Researcher: The target is methionine--tRNA ligase: MTPITKSQSDANAGNGTAPQKAKVKLEDFLKLEIRVGKIIVAERVQGSDKLLRLEFDFGNEKRQILAGIAQNYTPESLVGKQMPVIVNLEPRKMRGLESQGMILAIDAANDCALLHPNKEVPNGSRVT

The starting antibody Fv is: VH: QVQLVQSGAEVKKPGSSVKVSCKASGGSINDYAFSWVRQAPGQGLEYLGEVVPYWDFLDYNKKFKGRVTITADKSTSTAYMELSSLRSEDTAVYYCAREPTGEPLNGDDPYYWGQGTMVTVSS VL: DVVMTQSPLSLPVTLGQPASISCRSSQSLLGLAGYMYLNWFQQRPGQSPRRLIYKALLRDSGVPDRFSGSGSGTDFTLKISRVEAEDVGVYYCMQKLKGPLTFGQGTKLEIK

Structure prediction before any mutation:
Amino acid sequence: MTPITKSQSDANAGNGTAPQKAKVKLEDFLKLEIRVGKIIVAERVQGSDKLLRLEFDFGNEKRQILAGIAQNYTPESLVGKQMPVIVNLEPRKMRGLESQGMILAIDAANDCALLHPNKEVPNGSRVT
Amino acid sequence: QVQLVQSGAEVKKPGSSVKVSCKASGGSINDYAFSWVRQAPGQGLEYLGEVVPYWDFLDYNKKFKGRVTITADKSTSTAYMELSSLRSEDTAVYYCAREPTGEPLNGDDPYYWGQGTMVTVSS
Amino acid sequence: DVVMTQSPLSLPVTLGQPASISCRSSQSLLGLAGYMYLNWFQQRPGQSPRRLIYKALLRDSGVPDRFSGSGSGTDFTLKISRVEAEDVGVYYCMQKLKGPLTFGQGTKLEIK
Repeated sequence: MTPITKSQSDANAGNGTAPQKAKVKLEDFLKLEIRVGKIIVAERVQGSDKLLRLEFDFGNEKRQILAGIAQNYTPESLVGKQMPVIVNLEPRKMRGLESQGMILAIDAANDCALLHPNKEVPNGSRVT
Repeated sequence: QVQLVQSGAEVKKPGSSVKVSCKASGGSINDYAFSWVRQAPGQGLEYLGEVVPYWDFLDYNKKFKGRVTITADKSTSTAYMELSSLRSEDTAVYYCAREPTGEPLNGDDPYYWGQGTMVTVSS
Repeated sequence: DVVMTQSPLSLPVTLGQPASISCRSSQSLLGLAGYMYLNWFQQRPGQSPRRLIYKALLRDSGVPDRFSGSGSGTDFTLKISRVEAEDVGVYYCMQKLKGPLTFGQGTKLEIK
């Protein structure tokens, strides 16, 4: 039976005790493109109490991202905020919606904390 | 070749529950959505619900409010549907179906149905 | 819920002749990615359903080219250019844009 969660864990592990992933080469990490986007639209996904539909402005383009943060954040609280986004994942789709990236978030025990730059930066800024 | 293999036929009494399994061969469960659909004898198709493990997404048909539970086990690539408080009108063939959530980068965009599981509810 | 209405519900056809099945949705099936999220399924007697057409227009792998889908917005059509004996069965449209997913009533295709 698969748990309905964003992360995998063993039966006895919490967030702080999750099994360590194998080491990766620097070249594999460098394949990821991570950019700062600003949320310009946030909406609940009909039929889901966990998903938000986010539209991000990256300066030179806009993207739709689906994120499972609706139980922790209201759409109104998110519009205008910047955060790091992985932008070179293969698109995924559900119910006629397409997700063109993944936000980076902190799995903090019983909560989901978002990441923001500590000062405003240009939309589309590279995260290194 | 991908196959969806469902658990065998069941005969149940009213008021009991049934849990149907659907095991997929091939692919990561995180790459797919799993739907459950039923068909009463001589009738059309009726949606029960869906799980999308990648987003931890669950959707249920409100007609079955509280009676349907859908889960997925990533370690065994198996989806489950449990229907509780069974009634005679729940007698039907129950199907699972699987479709990809990603772009079909390797050409095909496969959509497969299981063989169906007959659930008969009688006293 | 999005209501899917098929017509006809019964479709007797002469072998070798064309067949056409209509499906209408109570709401537009246009998704944000620009596709129409309408599927067509075939269920032969005694078998599980099989997808024929997805995104209103696209033929699934292994489906003969005599099957085609058309339409937009709320009005969709499945066509069989020349009906063969193996085409006997029930055909369903289904929308996959908004939950709950909903099916048309089915169209039973029979050979006259």

Modeller: Every structure here is computed, so each effect on binding is a prediction rather than a measurement.

Researcher: Numbering sequentially along the heavy chain (HC) and light chain (LC), true or false: HC N30Q+G102A+E103R strengthens binding.

Modeller: False; predicted binding gets weaker. The swaps lengthen an amide in CDR-H1, and add a methyl and reverse a charge in CDR-H3. Neither design has a reliable placement on the target, so contacts cannot explain the loss.

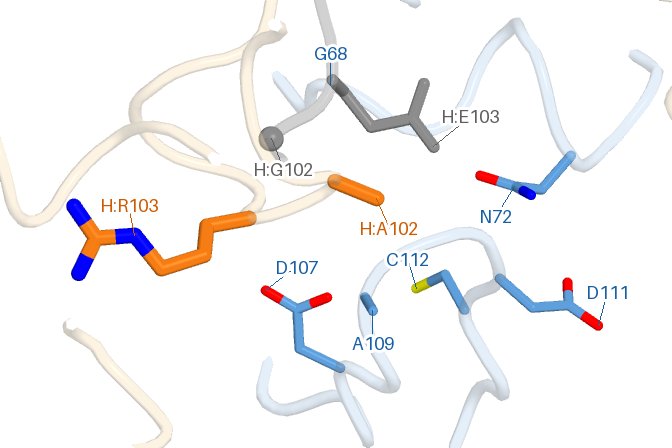
HC G102A+E103R near target Asp107, Ala109 and Asp111, with the old binder overlaid on the new pose; old side chains are gray, new ones orange and target residues blue. Each close-up shows one of several predicted models, with close polar atoms joined by dashes; the text counts only contacts that most of the models share.

Researcher: Say whether HC D31G raises binding.

Modeller: It doesn't; it lowers predicted binding. CDR-H1 gives up a carboxylate and becomes more flexible, but with the pose still uncertain, I cannot say which matters.

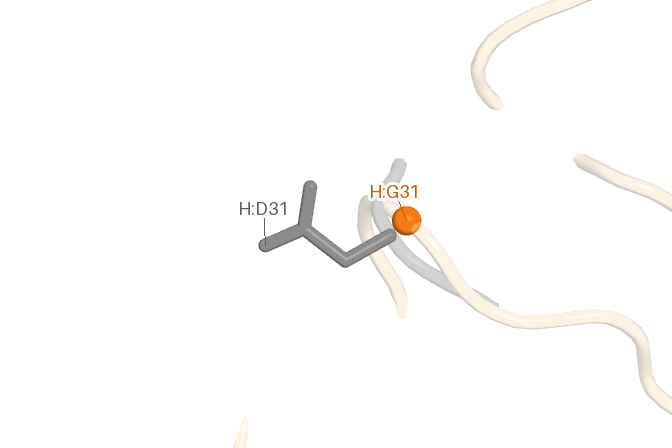
HC D31G, with the old binder overlaid on the new pose and no target residue close enough to draw.

Researcher: Does HC D59S sacrifice binding strength?

Modeller: Yes, predicted strength drops. A small neutral hydroxyl replaces a negative charge in CDR-H2, though there is no dependable pose to identify a lost partner.

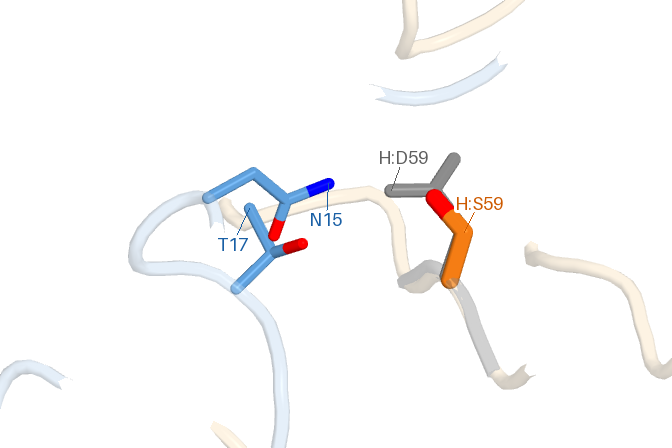
HC D59S near target Asn15 and Thr17, with the old binder overlaid on the new pose.

Researcher: I wonder how LC G99W affects recognition of the target.

Modeller: Modelled recognition suffers. A bulky indole in place of glycine might crowd or restrict CDR-L3, but this mutant also lacks a settled position, so that is conjecture.

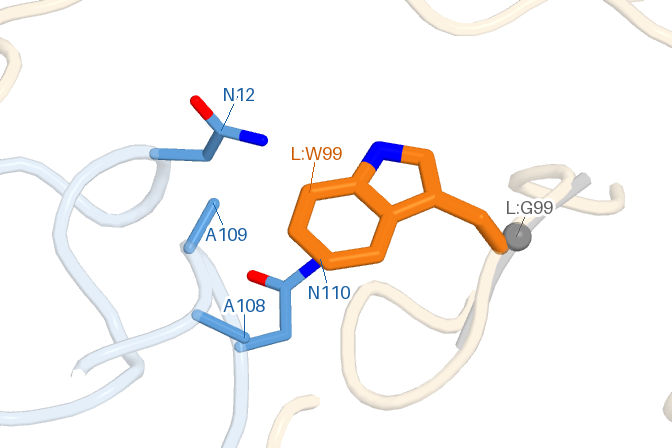
LC G99W near target Asn12, Ala108, Ala109 and Asn110, with the old binder overlaid on the new pose.

Researcher: What happens to binding if we go with HC D56W+F57H+D59R?

Modeller: It is predicted to weaken. CDR-H2 loses acidic groups and gains bulk and positive charge. The contacts remain unresolved, and no single swap can be blamed. The starting design is still the incumbent.

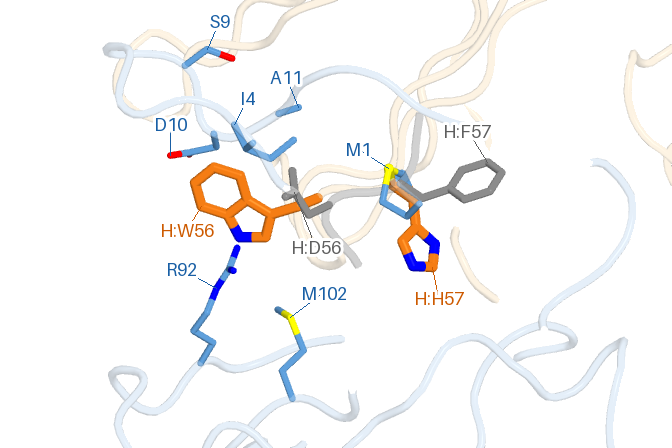
HC D56W+F57H near target Ile4, Arg92 and Met102, with the old binder overlaid on the new pose.

Researcher: True or false: HC V52I+P100E+P104K strengthens binding.

Modeller: True, predicted binding improves greatly, and a well-defined pose appears. HC Glu100 makes a backbone hydrogen bond to target Lys93. HC Ile52, in CDR-H2, only grazes target Ile4 and Met94, while HC Lys104 has no consistent partner. Removing the prolines may free CDR-H3 to lie along the target strand, although the swaps cannot be credited separately. This mutant becomes the incumbent.

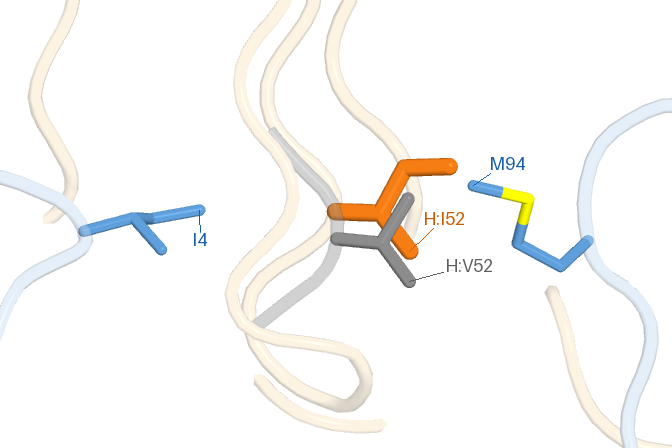
HC V52I with target Ile4 and Met94.

Researcher: Say whether LC L32F raises binding.

Modeller: It does, in the prediction. In CDR-L1, LC Leu32 rests against target Arg53 and Leu97, whereas phenylalanine lies against target Glu55, Arg63 and Gln64. Target Gly96 also gains a backbone hydrogen bond with LC Lys96 and packing from LC Leu97. The broader ring may seat the light chain better, and the swap is carried forward.

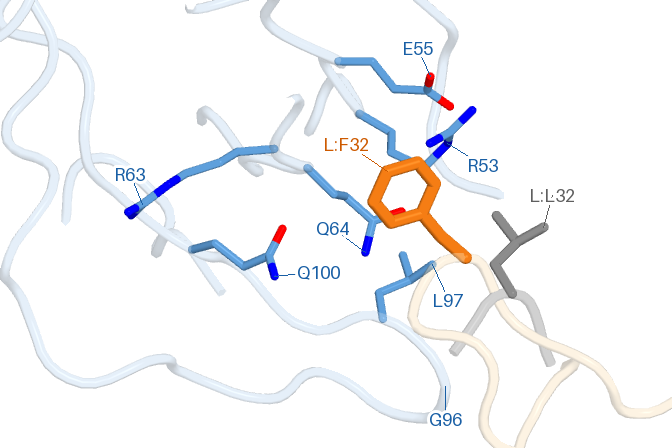
LC L32F with target Arg53, Glu55, Arg63, Gln64 and Leu97.

Researcher: Does LC L101K sacrifice binding strength?

Modeller: Yes, predicted strength falls sharply. LC Leu101, in CDR-L3, packs against target Arg95, which lysine hardly reaches. That arginine also loses its hydrogen bond with HC Tyr47, its salt bridge with HC Glu50 and its packing with HC Asp59. A positive charge probably disrupts a pocket suited to receiving one. Leucine stays.

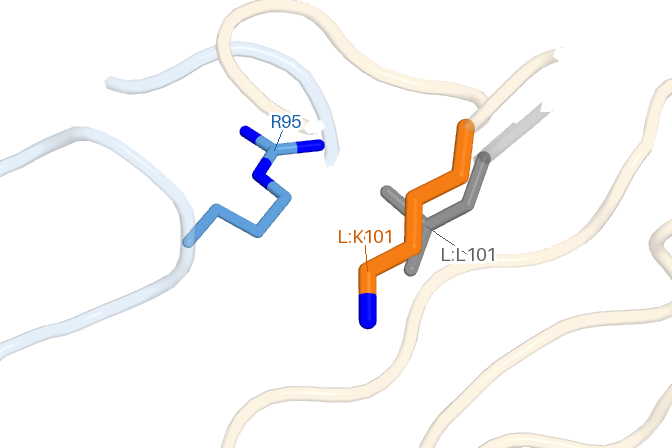
LC L101K with target Arg95.

Researcher: Help me understand the effect of HC W55F on recognition.

Modeller: Predicted recognition suffers. HC Trp55, in CDR-H2, contacts target Pro3, Ile4, Leu51, Leu66, Arg92, Lys93, Met94 and Ser99, and hydrogen-bonds to the Lys93 backbone. Phenylalanine keeps much of the packing but loses target Pro3, Ile4 and Lys93, and has no ring NH to donate. The pose shifts too, moving LC Phe32 off target Glu55 and Arg63 toward Gly96 and Leu97. Both the indole's size and its donor seem useful, and the incumbent stands.

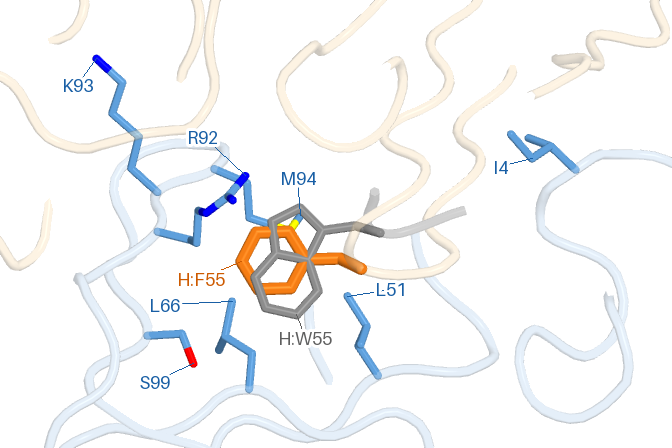
HC W55F with target Leu51, Leu66, Arg92, Lys93 and Met94.

Researcher: What happens if we go with HC W55Y+D59N + LC Y37G?

Modeller: Predicted binding gets much weaker, and the mutant has no trustworthy pose. The swaps remove the indole at HC 55, the acid that pairs with target Arg95 and the CDR-L1 ring that covers target Gly96. Any of these losses could contribute, and none of the swaps is kept.

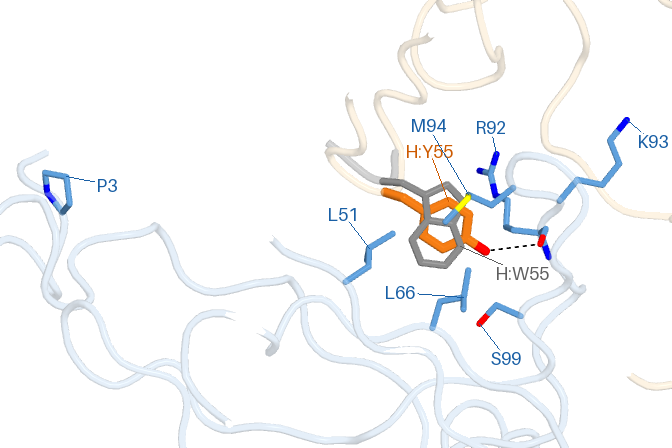
HC W55Y with target Leu51, Leu66, Arg92, Lys93 and Met94.

Researcher: True or false: HC Y54L strengthens binding.

Modeller: False; computed binding gets weaker. HC Tyr54, in CDR-H2, leans on target Pro3 and Arg92, while leucine merely brushes target Met1 and Arg92. That arginine loses its hydrogen bond with HC Asn30 and salt bridge with HC Asp31, and HC Trp55 loses its bond to target Lys93. A new backbone bond between HC Leu58 and target Gly47 apparently fails to compensate. Tyrosine, which may brace its neighbours, stays.

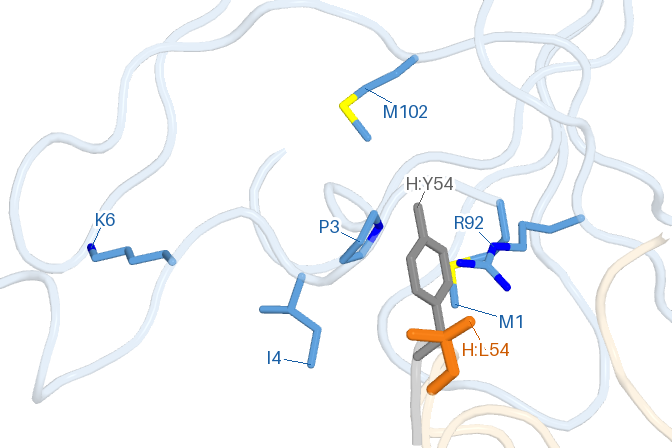
HC Y54L with target Met1, Pro3 and Arg92.

Researcher: Say whether HC T101Q raises binding.

Modeller: It doesn't; predicted binding is about flat. This CDR-H3 residue trades a hydrogen bond to target Arg92 for one to the backbone of target Lys93, and some light-chain contacts drop away. Threonine and glutamine both pair backbone to backbone with that lysine, which may matter more than the side chain. The incumbent keeps threonine.

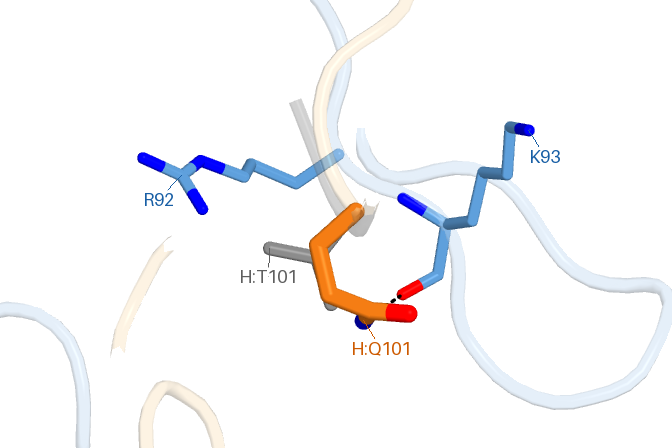
HC T101Q with target Arg92 and Lys93.

Researcher: Does HC F57N sacrifice binding strength?

Modeller: Yes, the predicted loss is large. HC Phe57, in CDR-H2, lies against target Gly47, Ser48, Met94 and Arg95. With asparagine, the binder no longer docks convincingly, perhaps because a small polar amide cannot bridge those stretches as the ring does. The swap is dropped.

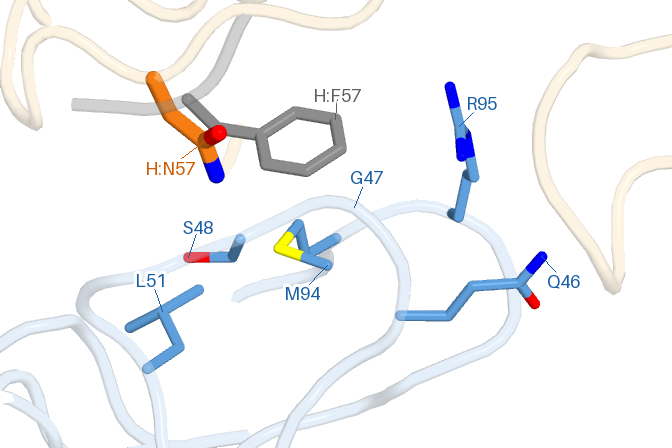
HC F57N overlaid on the earlier design's pose, with target Gly47, Ser48, Met94 and Arg95.

Researcher: I wonder what HC D56I does to recognition.

Modeller: Modelled recognition suffers badly, and the pose becomes uncertain. HC Asp56, also in CDR-H2, packs against target Lys50 and forms a salt bridge with it. Isoleucine cannot pair with that charge, which plausibly explains the loss. Aspartate stays.

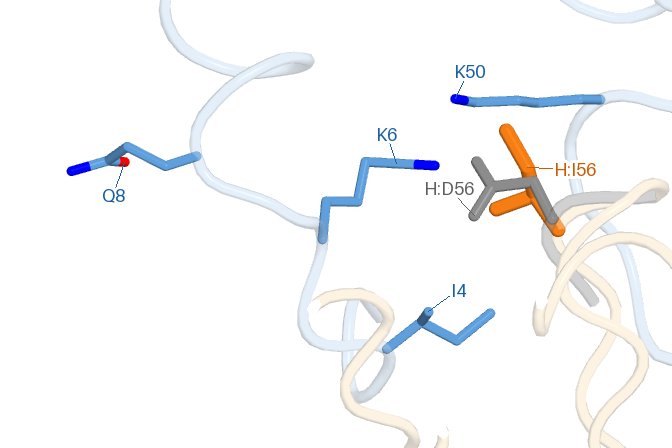
HC D56I with target Ile4, Lys6, Gln8 and Lys50.

Researcher: What happens with HC D59K+G102Y + LC F32E?

Modeller: Binding is predicted to get far weaker. Lysine at HC 59 forfeits the salt bridge to target Arg95, which also loses its bond with HC Tyr47. LC Glu32 makes a backbone bond with target Gly96, but the ring's packing and the LC Lys96 bond disappear. HC Tyr102 does gain packing on target Glu90 and Arg92, plus a hydrogen bond to the latter, so the combined result could hide a useful swap. The incumbent holds.

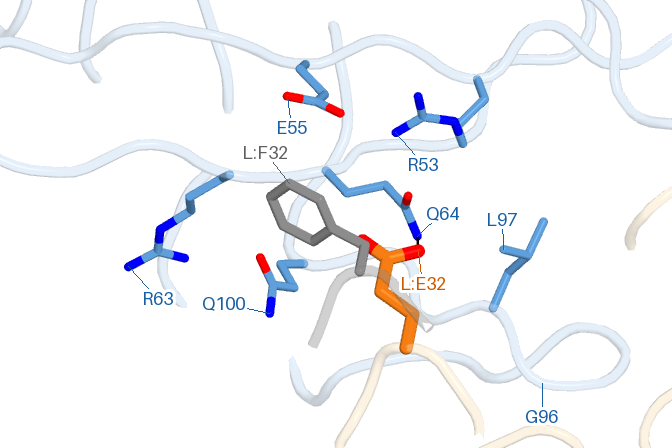
LC F32E with target Glu55, Arg63, Gln64 and Gly96.

Researcher: True or false: HC G102I strengthens binding.

Modeller: True, predicted binding improves. In CDR-H3, HC Gly102 scarcely meets target Pro91 and Arg92, whereas isoleucine packs against target Glu90 and Arg92, probably along the nonpolar stems of their side chains. LC Phe32 loses contact with target Arg63, but this mutant becomes the incumbent.

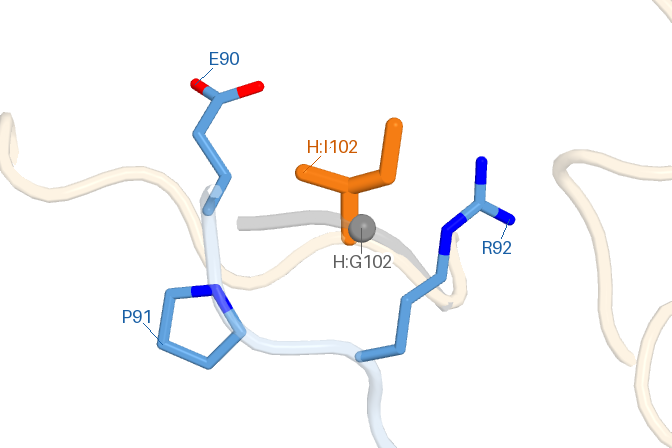
HC G102I with target Glu90, Pro91 and Arg92.

Researcher: Which design is best overall?

Modeller: The one carrying HC V52I+P100E+G102I+P104K + LC L32F. It has a confidently modelled interface and is predicted to bind far better than the start.

Its sequence is: VH: QVQLVQSGAEVKKPGSSVKVSCKASGGSINDYAFSWVRQAPGQGLEYLGEVIPYWDFLDYNKKFKGRVTITADKSTSTAYMELSSLRSEDTAVYYCAREETIEKLNGDDPYYWGQGTMVTVSS VL: DVVMTQSPLSLPVTLGQPASISCRSSQSLLGFAGYMYLNWFQQRPGQSPRRLIYKALLRDSGVPDRFSGSGSGTDFTLKISRVEAEDVGVYYCMQKLKGPLTFGQGTKLEIK

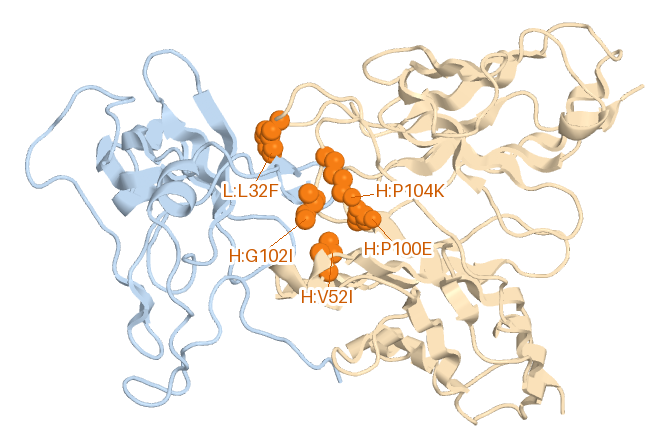
The whole final complex, with the target pale blue, the binder pale orange and side chains that differ from the start as orange spheres.

Researcher: What does this target want from a binder?

Modeller: The predictions favor gripping the target from Glu90 to Leu97, with acids facing its basic residues. HC Asp31 pairs with target Arg92, HC Asp109 with target Lys93, and HC Glu50 and Asp59 with target Arg95. On a neighbouring loop, target Lys50 meets HC Asp56.

They also favor aromatic packing from HC Tyr54, Trp55 and Phe57 and from LC Phe32, with nonpolar side chains at HC Ile102 and LC Leu101. CDR-H3 forms backbone bonds with target Pro91 and Lys93, possibly helped by losing its prolines, and accepts threonine or glutamine at HC 101.

They argue against shrinking the CDR-H2 aromatics, removing that loop's acids or placing positive charge beside target Arg95.